Designing a nanobody against a Micrococcaceae helix-turn-helix protein

Our starting design is a 122-residue nanobody that sits against a mostly helical surface of its target, a helix-turn-helix DNA binding domain protein from Micrococcaceae. Every structure here, and every effect on binding, is a computed prediction rather than a measurement.

Target: MTVTVEQLEQALTTLDQVVAAVNIGRGSMVASYGHRTSSGSQEHAPLPVDVDLIDKKVAAHRLLMDRALRIALETNQPLTGRDVHSLTNYLYARAPWIVAQLWGLDFYKAVVEHTNGLDNARTRREPKVFAGRCAECDTDLYAVKGQPEARCGTCSATYEVLAWRDFARKHYGNYIGTPTDLSRKLSTPEYGIQVTADRIRKWAQRDKLERANPATNETGQPIPPAYRLNDVRDLYHNARRTPLEGRTA

Starting nanobody: QVQLQESGGGLVQAGGSLRLSCAVSGSLSGLIAVDWYRQAPGKQRELVASLITTGTTVYADSVKGRFTITRDNAKNTVYLQMNSLKPEDTAVYYCHALNYDFDYDLDLGQYWGQGTQVTVSS

Modelled complex:
Amino acid sequence: MTVTVEQLEQALTTLDQVVAAVNIGRGSMVASYGHRTSSGSQEHAPLPVDVDLIDKKVAAHRLLMDRALRIALETNQPLTGRDVHSLTNYLYARAPWIVAQLWGLDFYKAVVEHTNGLDNARTRREPKVFAGRCAECDTDLYAVKGQPEARCGTCSATYEVLAWRDFARKHYGNYIGTPTDLSRKLSTPEYGIQVTADRIRKWAQRDKLERANPATNETGQPIPPAYRLNDVRDLYHNARRTPLEGRTA
Amino acid sequence: QVQLQESGGGLVQAGGSLRLSCAVSGSLSGLIAVDWYRQAPGKQRELVASLITTGTTVYADSVKGRFTITRDNAKNTVYLQMNSLKPEDTAVYYCHALNYDFDYDLDLGQYWGQGTQVTVSS
């Protein structure tokens, strides 16, 4: 069995992308639906350190470094950098030569194995959050928290998650709706905020939200309570704003 | 943060031997490699030897067979044994570590010691 140039090139590209997507919690806030301690103790710890995810990222880096450094020294073609992206580029450029080596197939298999292990560990441990709805086909979008882009599983359209949320914040900030209206609208790609109608009702019951519409119409009939989207969004963000202070890995 | 302290440099006659030490401390989770570089006057810094933390060692052609990089896990110390030294080996030798920084993002860091002078007289 042999490996093609295109197979190795794609495997290296995929590993680079998966390593770049790894988020061990440094850039992510603790999940909005609950906090977990890293040790499982009864006290809240800052963010948990995912040792397995760290170990797999390190193992993938060691694989690339070992091979690239051996090639650089054997061929007198120096590395351009020692980070994963530089190493995968270095190896990608030499894919035709690599697949011709007796060890080329084994290296390819190792790249795929590390990629799969890392990607599986990442997706199991980083919960996906609702990122909004696809503007093209109204499919729900999910992304790993902190991920910059979301892809629609139906039509493959991609969205920059932070830019989409900022646009929606500016565009729909004065909207008034019932808890059901707000839950749905906030969950769209424009806002990317996952909050249930029941959560909004509970905030109102606890006097954290003020009703934005009259209690009755002109004929005295009751009107369901409605709230300002900005008030709900602000309350959601305030609940999540407590920063993780000054931690280093 | 990884902290590196070199020792063992000095003046030696051609054909002689020296052993450089690099004590590695700080957070060692995510350590990828510990290396020795050298820089002779007027030259660019060059890789001499690398120890990938899985145990693999690699050497520049100019030192292969004469230099050996080893590790003492109990002391968290990496050694460069330099045998059959030549005047061309005269340089400042730097310990270097490639390590991930365990804040909330895995940023790759490079850490350098202050260097130790090796002078080989003819």
């Amino acid at each position: 069995m042999t490996v093609t140039v295109e197979q190795l090139e794609q495997a290296l590209t995929t590993l680079d992308q998966v390593v770049a997507a790894v988020n061990i919690g440094r850039g992510s806030m603790v999940a909005s639906y609950g906090h977990r301690t890293s040790s499982g103790s009864q006290e809240h710890a800052p963010l948990p350190v995912d040792v397995d995810l760290i170990d797999k990222k390190v193992a993938a880096h060691r694989l690339l470094m070992d091979r690239a450094l051996r090639i650089a020294l054997e061929t007198n073609q120096p590395l351009t950098g020692r980070d994963v992206h530089s190493l995968t580029n270095y190896l990608y450029a030499r894919a035709p030569w690599i697949v011709a080596q007796l060890w080329g197939l084994d290296f390819y298999k190792a790249v795929v194995e590390h990629t799969n292990g890392l990607d599986n560990a990442r997706t199991r441990r980083e919960p996906k959050v609702f990122a909004g709805r696809c503007a093209e086909c109204d499919t729900d979008l999910y992304a790993v928290k902190g991920q910059p882009e979301a892809r629609c599983g139906t039509c493959s359209a991609t969205y920059e998650v932070l830019a989409w949320r900022d646009f929606a914040r500016k565009h729909y900030g004065n909207y008034i709706g019932t808890p059901t209206d707000l839950s749905r609208k906030l969950s769209t790609p424009e806002y990317g905020i996952q909050v249930t109608a029941d959560r909004i009702r509970k905030w109102a019951q606890r006097d954290k939200l003020e009703r934005a519409n009259p209690a009755t119409n002109e004929t005295g009939q009751p009107i369901p309570p409605a709230y300002r989207l900005n008030d709900v969004r602000d309350l959601y963000h305030n609940a999540r704003r407590t920063p993780l202070e000054g931690r280093t890995a | 943060q990884v902290q590196l302290q070199e020792s063992g440099g000095g003046l030696v006659q051609a054909g002689g031997s020296l052993r450089l030490s690099c004590a590695v401390s700080g957070s060692l989770s995510g350590l990828i490699a510990v290396d020795w570089y050298r820089q002779a006057p007027g030259k660019q810094r060059e890789l001499v030897a690398s120890l990938i933390t899985t145990g693999t060692t690699v050497y520049a052609d100019s030192v292969k067979g004469r230099f050996t990089i080893t590790r003492d896990n109990a002391k968290n110390t990496v050694y460069l044994q330099m045998n059959s030294l030549k005047p061309e080996d005269t340089a400042v030798y730097y310990c270097h570590a490639l390590n991930y920084d365990f804040d909330y993002d895995l940023d790759l860091g490079q850490y350098w010691g202050q260097g130790t002078q090796v002078t080989v007289s003819s």

Numbering runs sequentially along each chain, with no antibody scheme. From CDR1 and CDR2, the backbone of L31 and residue T53 hydrogen-bond to target R62, while I32, I52 and T54 pack around it. Binder T56 bonds to target D66, and binder V58 rests on target L69 and L73. Target R82, in a loop, forms a salt bridge with binder D35, bonds to framework Y37 and lies against L98 of CDR3. Further along CDR3, Y100 bonds to target H61, F102 covers target I54, and residues 104 to 107 reach target I24, G25 and R26.

1. Is binding increased, decreased or unchanged by S50V, T54I and L108W? Result: Greatly decreased, by prediction. In CDR2, S50 only grazes the target and T54 leans on target R62, while L108 in CDR3 fits against target H61 and D83. Tryptophan may be too large for that spot, but the variant has no reliable placement, so we cannot inspect its contacts. The start remains our working design.

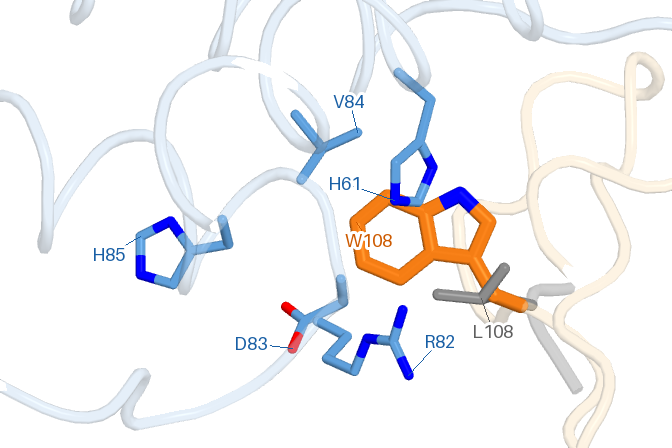
L108W near target H61, R82 and D83, overlaid on the earlier pose, with the old side chain gray, the new one orange and target residues blue. Only one of the repeated predictions is pictured each time, with dashes for its possible hydrogen bonds; the text counts only contacts that most of the models share.

2. Do A33M, Y104T and L106G compromise binding relative to the working design? Result: No, they are a predicted improvement. In CDR1, A33 hardly reaches target R82, whereas methionine packs against both R82 and M65. In CDR3, Y104 lay on target G25 and R26 with a backbone bond to G25; T104 instead bonds backbone to backbone with R26 and G27. G106 gives up leucine's packing on target I24, I54 and K57. Elsewhere, binder F102 picks up target I24 and binder I52 gains target L69, while Y100 and D105 each lose some packing. Methionine's flexible, nonpolar chain plausibly fills a gap, though the CDR3 rearrangement could matter as much. All three changes carry forward.

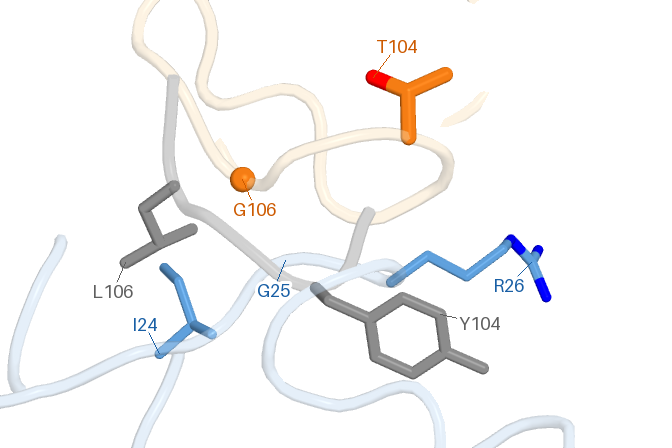
Y104T and L106G beside target I24, G25 and R26, with the old binder overlaid on the new pose.

3. Is binding diminished in the variant with L31N and F102Y? Result: Yes, predicted binding is sharply diminished. Binder L31 bonds to target R62 through its backbone, and F102 sits among the nonpolar target residues I24, I54 and V58. Both replacements add polarity, which may be costly to bury. No dependable complex emerges to show which matters more, and neither is kept.

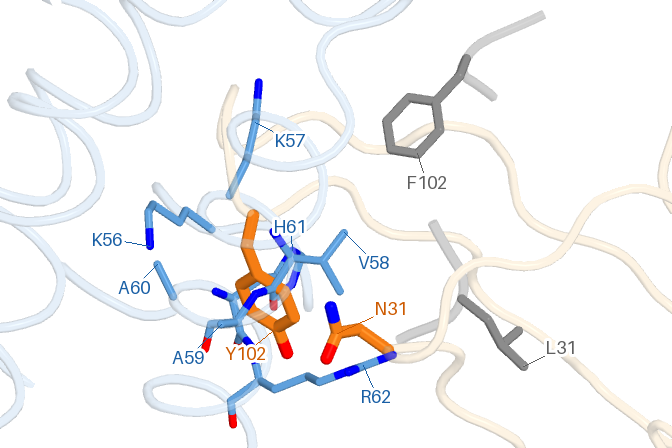
F102Y and L31N along target K56 to R62, overlaid on the earlier pose.

4. Do T53V, T54R and Y100F weaken the interaction? Result: Yes, the modelled interaction is far weaker, with no trustworthy pose. Binder T53 hydrogen-bonds to target R62, and binder Y100 to target H61. Valine and phenylalanine preserve their shapes but lack their hydroxyls, while T54R would put a positive charge beside target R62. Any of these could explain the loss, and the working design stands.

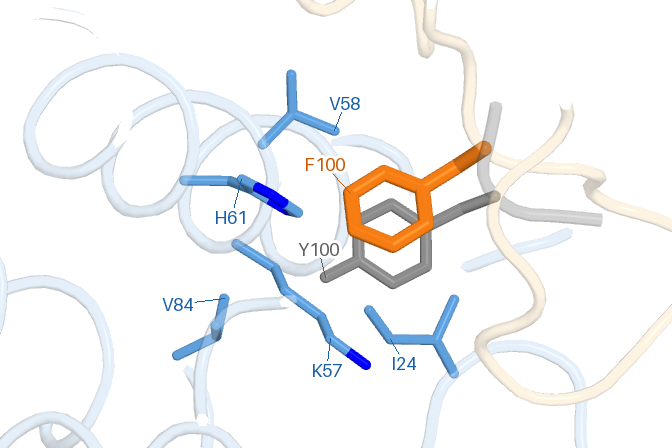
Y100F among target I24, K57, V58 and H61.

5. What do L31F, S50Y and F102Y do to the interaction? Result: They are predicted to loosen it. The pose shifts, with F31 retaining the backbone bond to target R62. Y50 reaches further than serine, bonding to target D66 and touching L69. Y102 bonds to target D55 and lies on V51 and I54, but loses phenylalanine's contacts with target I24, V58 and the R26 backbone. New hydrogen bonds need not pay for what they displace, and we keep none of these changes.

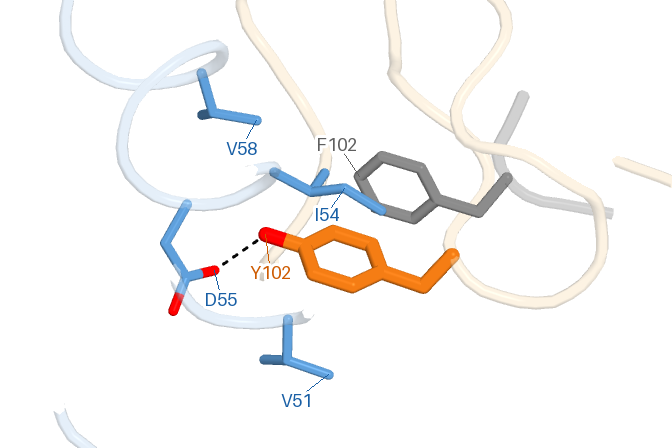
F102Y near target V51, I54, D55 and V58, with the old binder overlaid on the new pose.

6. With L31D and L98G, does binding rise, fall or stay level? Result: It falls steeply in the prediction, and the binder finds no convincing position. Glycine removes the side chain that binder L98 lays against target R82, and may make CDR3 floppier. Aspartate might seem a good partner for target R62, but position 31 makes that bond through its backbone, so the charge need not help. Both are dropped.

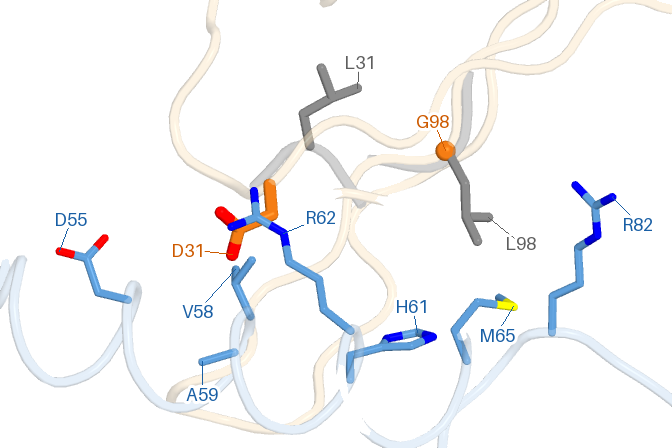
L98G and L31D with target H61, R62, M65 and R82, overlaid on the earlier pose.

7. Do D35G and I52P compromise binding? Result: Yes, they are expected to compromise it badly. D35G deletes the salt bridge to target R82. Binder I52 spans target R62, M65, D66 and L69, and proline could both shrink that contact and distort CDR2. Without a credible pose these remain inferences, and we stay with the working design.

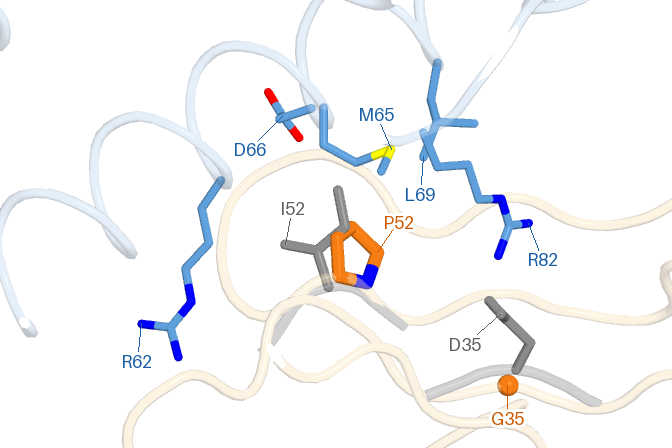
I52P and D35G facing target R62, M65, L69 and R82, overlaid on the earlier pose.

8. Is binding diminished in the M33A, T104Y and L108P variant? Result: Yes, computed binding is greatly diminished, and its geometry is uncertain. Two changes restore starting residues, one of them removing methionine's reach to target M65 and R82. Proline replaces the leucine against target H61 and D83 and restricts the CDR3 backbone. Losing methionine is a plausible cause, but this variant does not isolate it. Nothing carries forward.

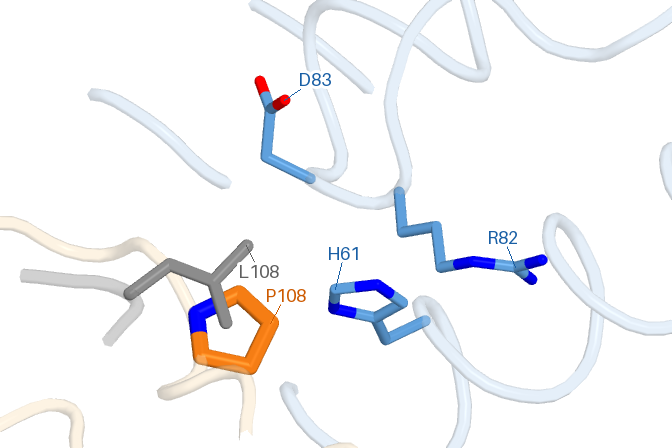
L108P beside target H61, R82 and D83.

9. Do D35W, I52K and L98E weaken the interaction? Result: Yes, severely, according to the prediction, which settles on no clear complex. Tryptophan puts bulk where binder D35 paired with target R82, and lysine brings positive charge to the patch between target R62 and L69. Glutamate at binder position 98 could in principle offer R82 another acid, but it does not rescue this combination, which is discarded.

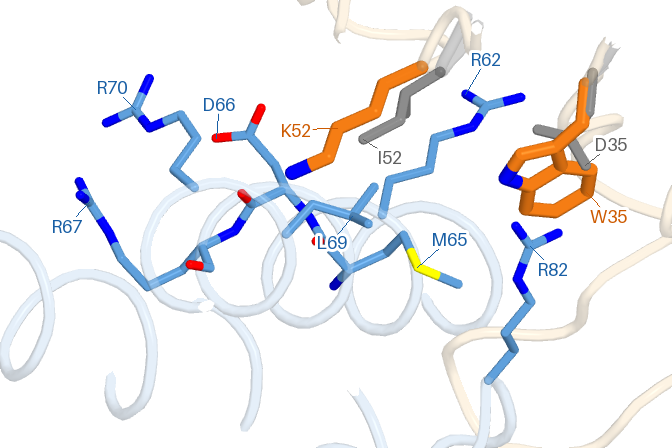
I52K and D35W near target R62, D66, L69 and R82, overlaid on the earlier pose.

10. What happens to the interaction with G30F and L98Y? Result: It is predicted to loosen greatly. Binder G30 just brushes target V58, and L98 rests on target R82. Glycine allows tight turns and close approaches, so a ring there may disrupt CDR1, while tyrosine demands more room beside R82. The variant cannot be placed reliably enough to check either idea, and we set it aside.

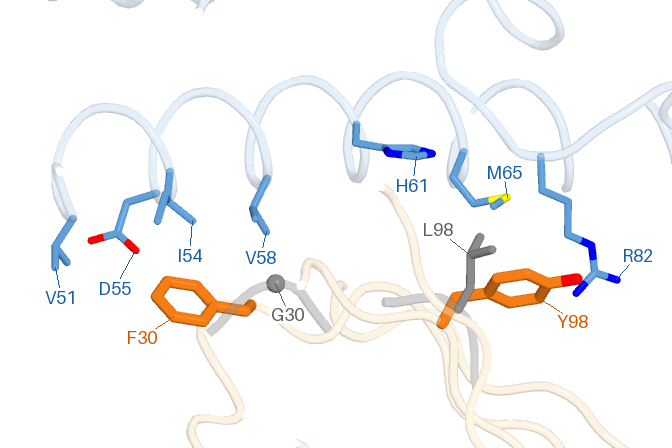
G30F and L98Y with target I54, V58, H61 and R82.

11. Do H96N, Y100F and G106F leave binding increased, decreased or unchanged? Result: Much decreased, as modelled, with no secure pose. Binder H96 lightly touches target R82, and G106 skims target I24 and G25. Y100F again removes the hydroxyl from a residue bonded to target H61. That repetition suggests the bond matters, although a bulky ring at 106 could also upset CDR3. The working design is unchanged.

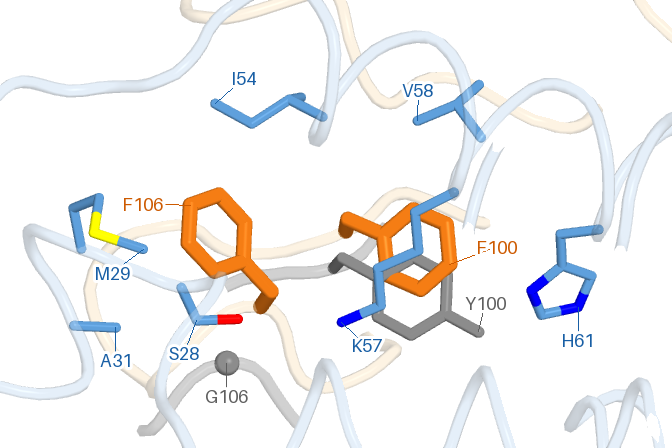
Y100F and G106F near target I54, K57, V58 and H61.

12. Do S29Y and I52V compromise binding relative to the working design? Result: No, predicted binding improves. In CDR1, S29 scarcely reaches target I54 and V58, whereas tyrosine packs against I54. In CDR2, the shorter V52 holds on to target R62 but gives up isoleucine's packing on M65, D66 and L69. Covering a nonpolar helix residue with a ring is an appealing explanation, yet the smaller valine may also ease the fit. Both join the working design.

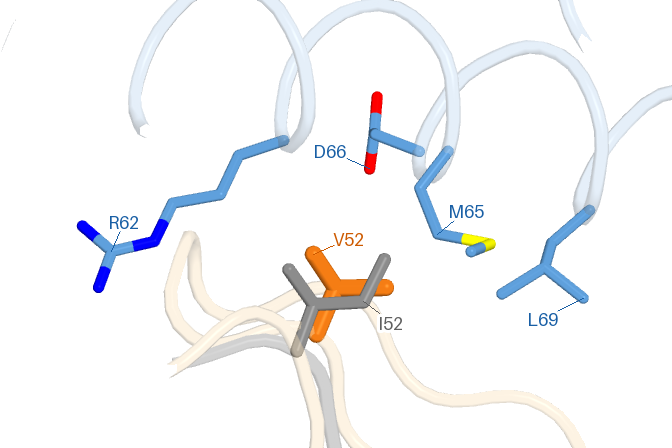
I52V facing target R62, M65, D66 and L69.

13. Is binding diminished in the variant carrying L98Y and T104Y? Result: Yes, it is predicted to be diminished. In the current pose, T104 only grazes target G25, and tyrosine does little more. Y98 lies against target R82 as leucine did, and binder F102 gains target K57, but framework Y37 loses its bond to R82. The larger ring may disturb the arrangement around that arginine in this setting. The variant is not adopted.

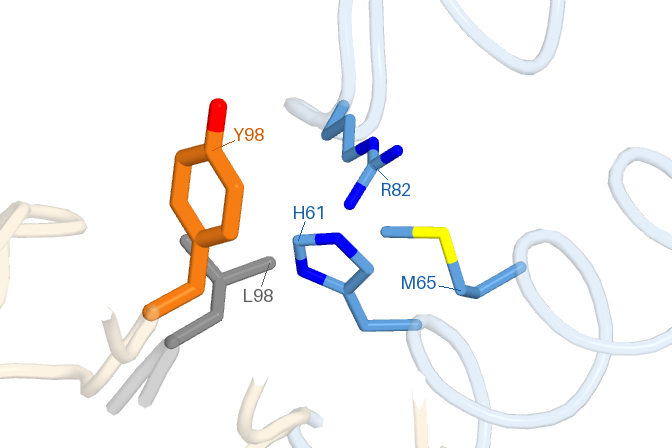
L98Y beside target H61, M65 and R82.

14. Do L98Y and T104Y weaken the interaction when D105G joins them? Result: Yes, the computed interaction is weaker than the working design's. Binder D105 is marginal to the interface, as is its replacement, and Y104 finds no lasting contact. Once more Y98 rests on target R82 while the bond from binder Y37 disappears. Removing the aspartate does not appear to repair the problem, so the working design stays.

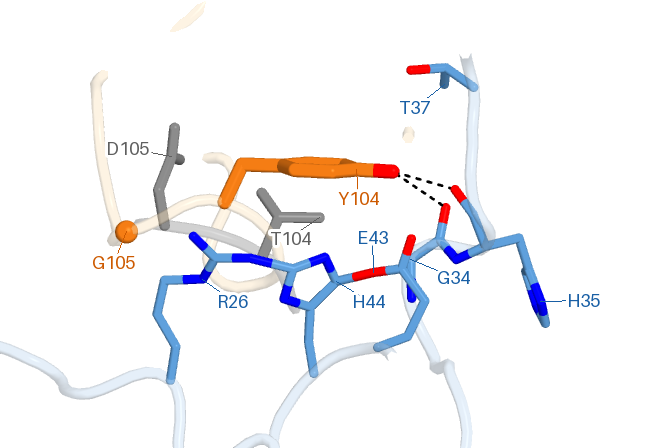
T104Y and D105G with target R26, H35 and E43, the old binder overlaid on the new pose.

15. What do G30S, L31N and Y100K do to the interaction? Result: They loosen it drastically in the prediction, leaving no well-defined pose. Lysine replaces the ring that lies on target K57 and H61, probably sacrificing the H61 bond and setting like charges side by side. The other changes may reshape CDR1 where its backbone meets target R62. None is retained.

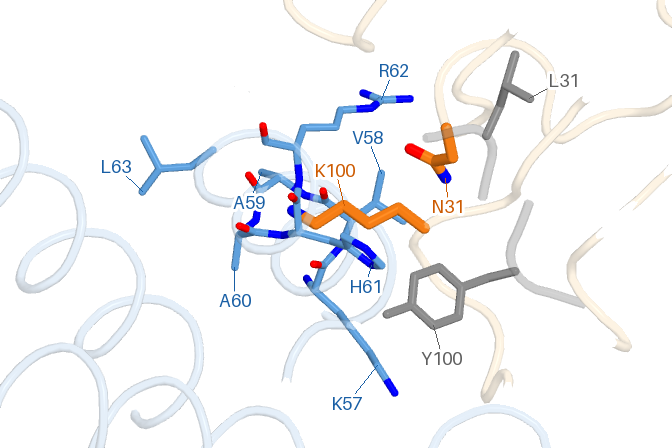
Y100K and L31N along target K57 to L63, overlaid on the earlier pose.

16. Is binding increased, decreased or unchanged by V34M, V58A and T104Y? Result: Increased, by prediction. Binder V58 was touching target L69; the smaller A58 meets both L69 and L73, and binder T56 gains L69, as though CDR2 settles closer to the helix. Y104 makes a backbone-to-backbone bond with target R26, where threonine only brushed G25. Position 34 has no consistent target contact before or after, so any effect there is presumably indirect. The gain comes despite losing binder T54's packing on target R62 and binder Y37's bond to target R82, so that bond alone is unlikely to explain variants 13 and 14. All three changes carry forward, with credit unassigned.

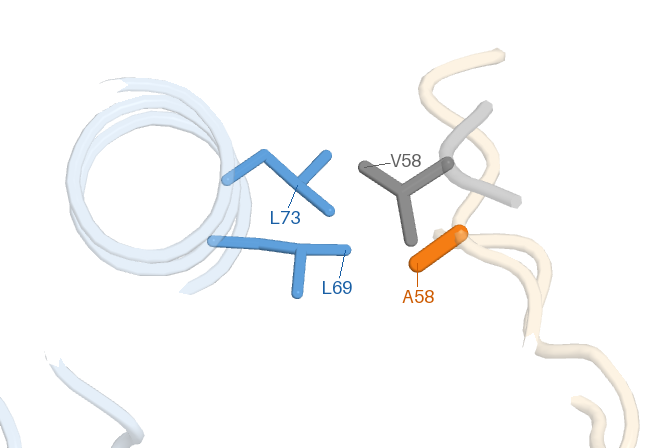
Binder V58A against target L69 and L73.

17. Do L98Y, N99L and L108P compromise binding? Result: No, predicted binding roughly matches the working design's. Y98 keeps leucine's contact with target R82, adds H61, and bonds to the backbones of R82 and D83. P108 retains target H61 but loses D83, and position 99 stays out of the interface. Binder G106 gains a backbone bond to target K57 as F102 leaves target I24. Gains and losses seem to cancel, so Y98 and P108 can be tolerated in this company. The changes are not adopted.

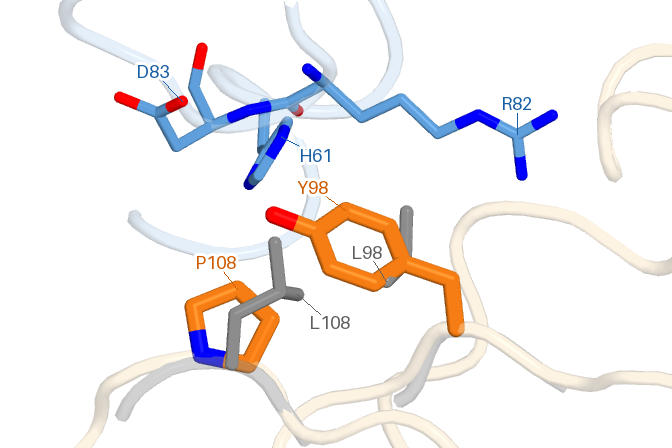
L98Y and L108P beside target H61, R82 and D83.

The best design overall is variant 16, which has a confidently modelled interface and is predicted to bind far better than the start. It carries S29Y, A33M, V34M, I52V, V58A and L106G, with position 104 back at tyrosine.

Final nanobody: QVQLQESGGGLVQAGGSLRLSCAVSGSLYGLIMMDWYRQAPGKQRELVASLVTTGTTAYADSVKGRFTITRDNAKNTVYLQMNSLKPEDTAVYYCHALNYDFDYDGDLGQYWGQGTQVTVSS

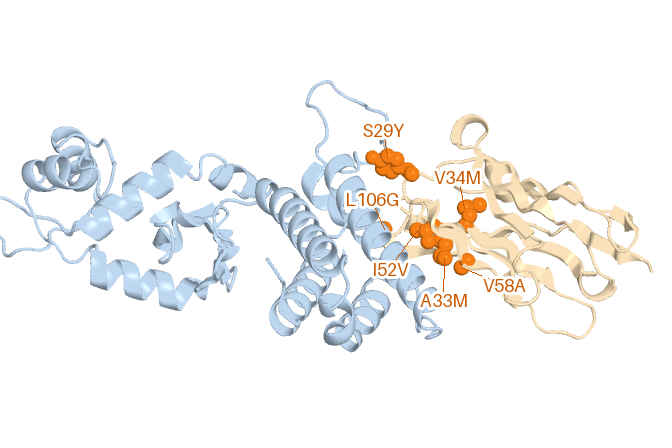
The final complex, with the target pale blue, the binder pale orange and side chains that differ from the start as orange spheres.

So what does this target want? Around target R82, the predictions favor an acid at binder position 35, supported by nonpolar L98 and by M33, which also reaches target M65. Target H61 is served by the ring and hydrogen bond of binder Y100, flanked by I32 and L108, and target I24, I54 and V58 by the plain ring of F102. In the final model, binder Y29 lies on target V51 and bonds to D55, while Y104 holds target R26 through its backbone.

Along the helix from target R62 to L73, the predictions favor compact CDR2 side chains. Binder V52 and A58 supply packing, and T53, T54 and T56 supply hydrogen bonds across target R62, D66 and R70, with the L31 backbone also holding R62.

The predictions disfavor variants that remove binder D35, replace Y100, make position 31 polar, or bring positive charge near target K57 and R62. Because those changes always come with others, each is a caution rather than an isolated cause.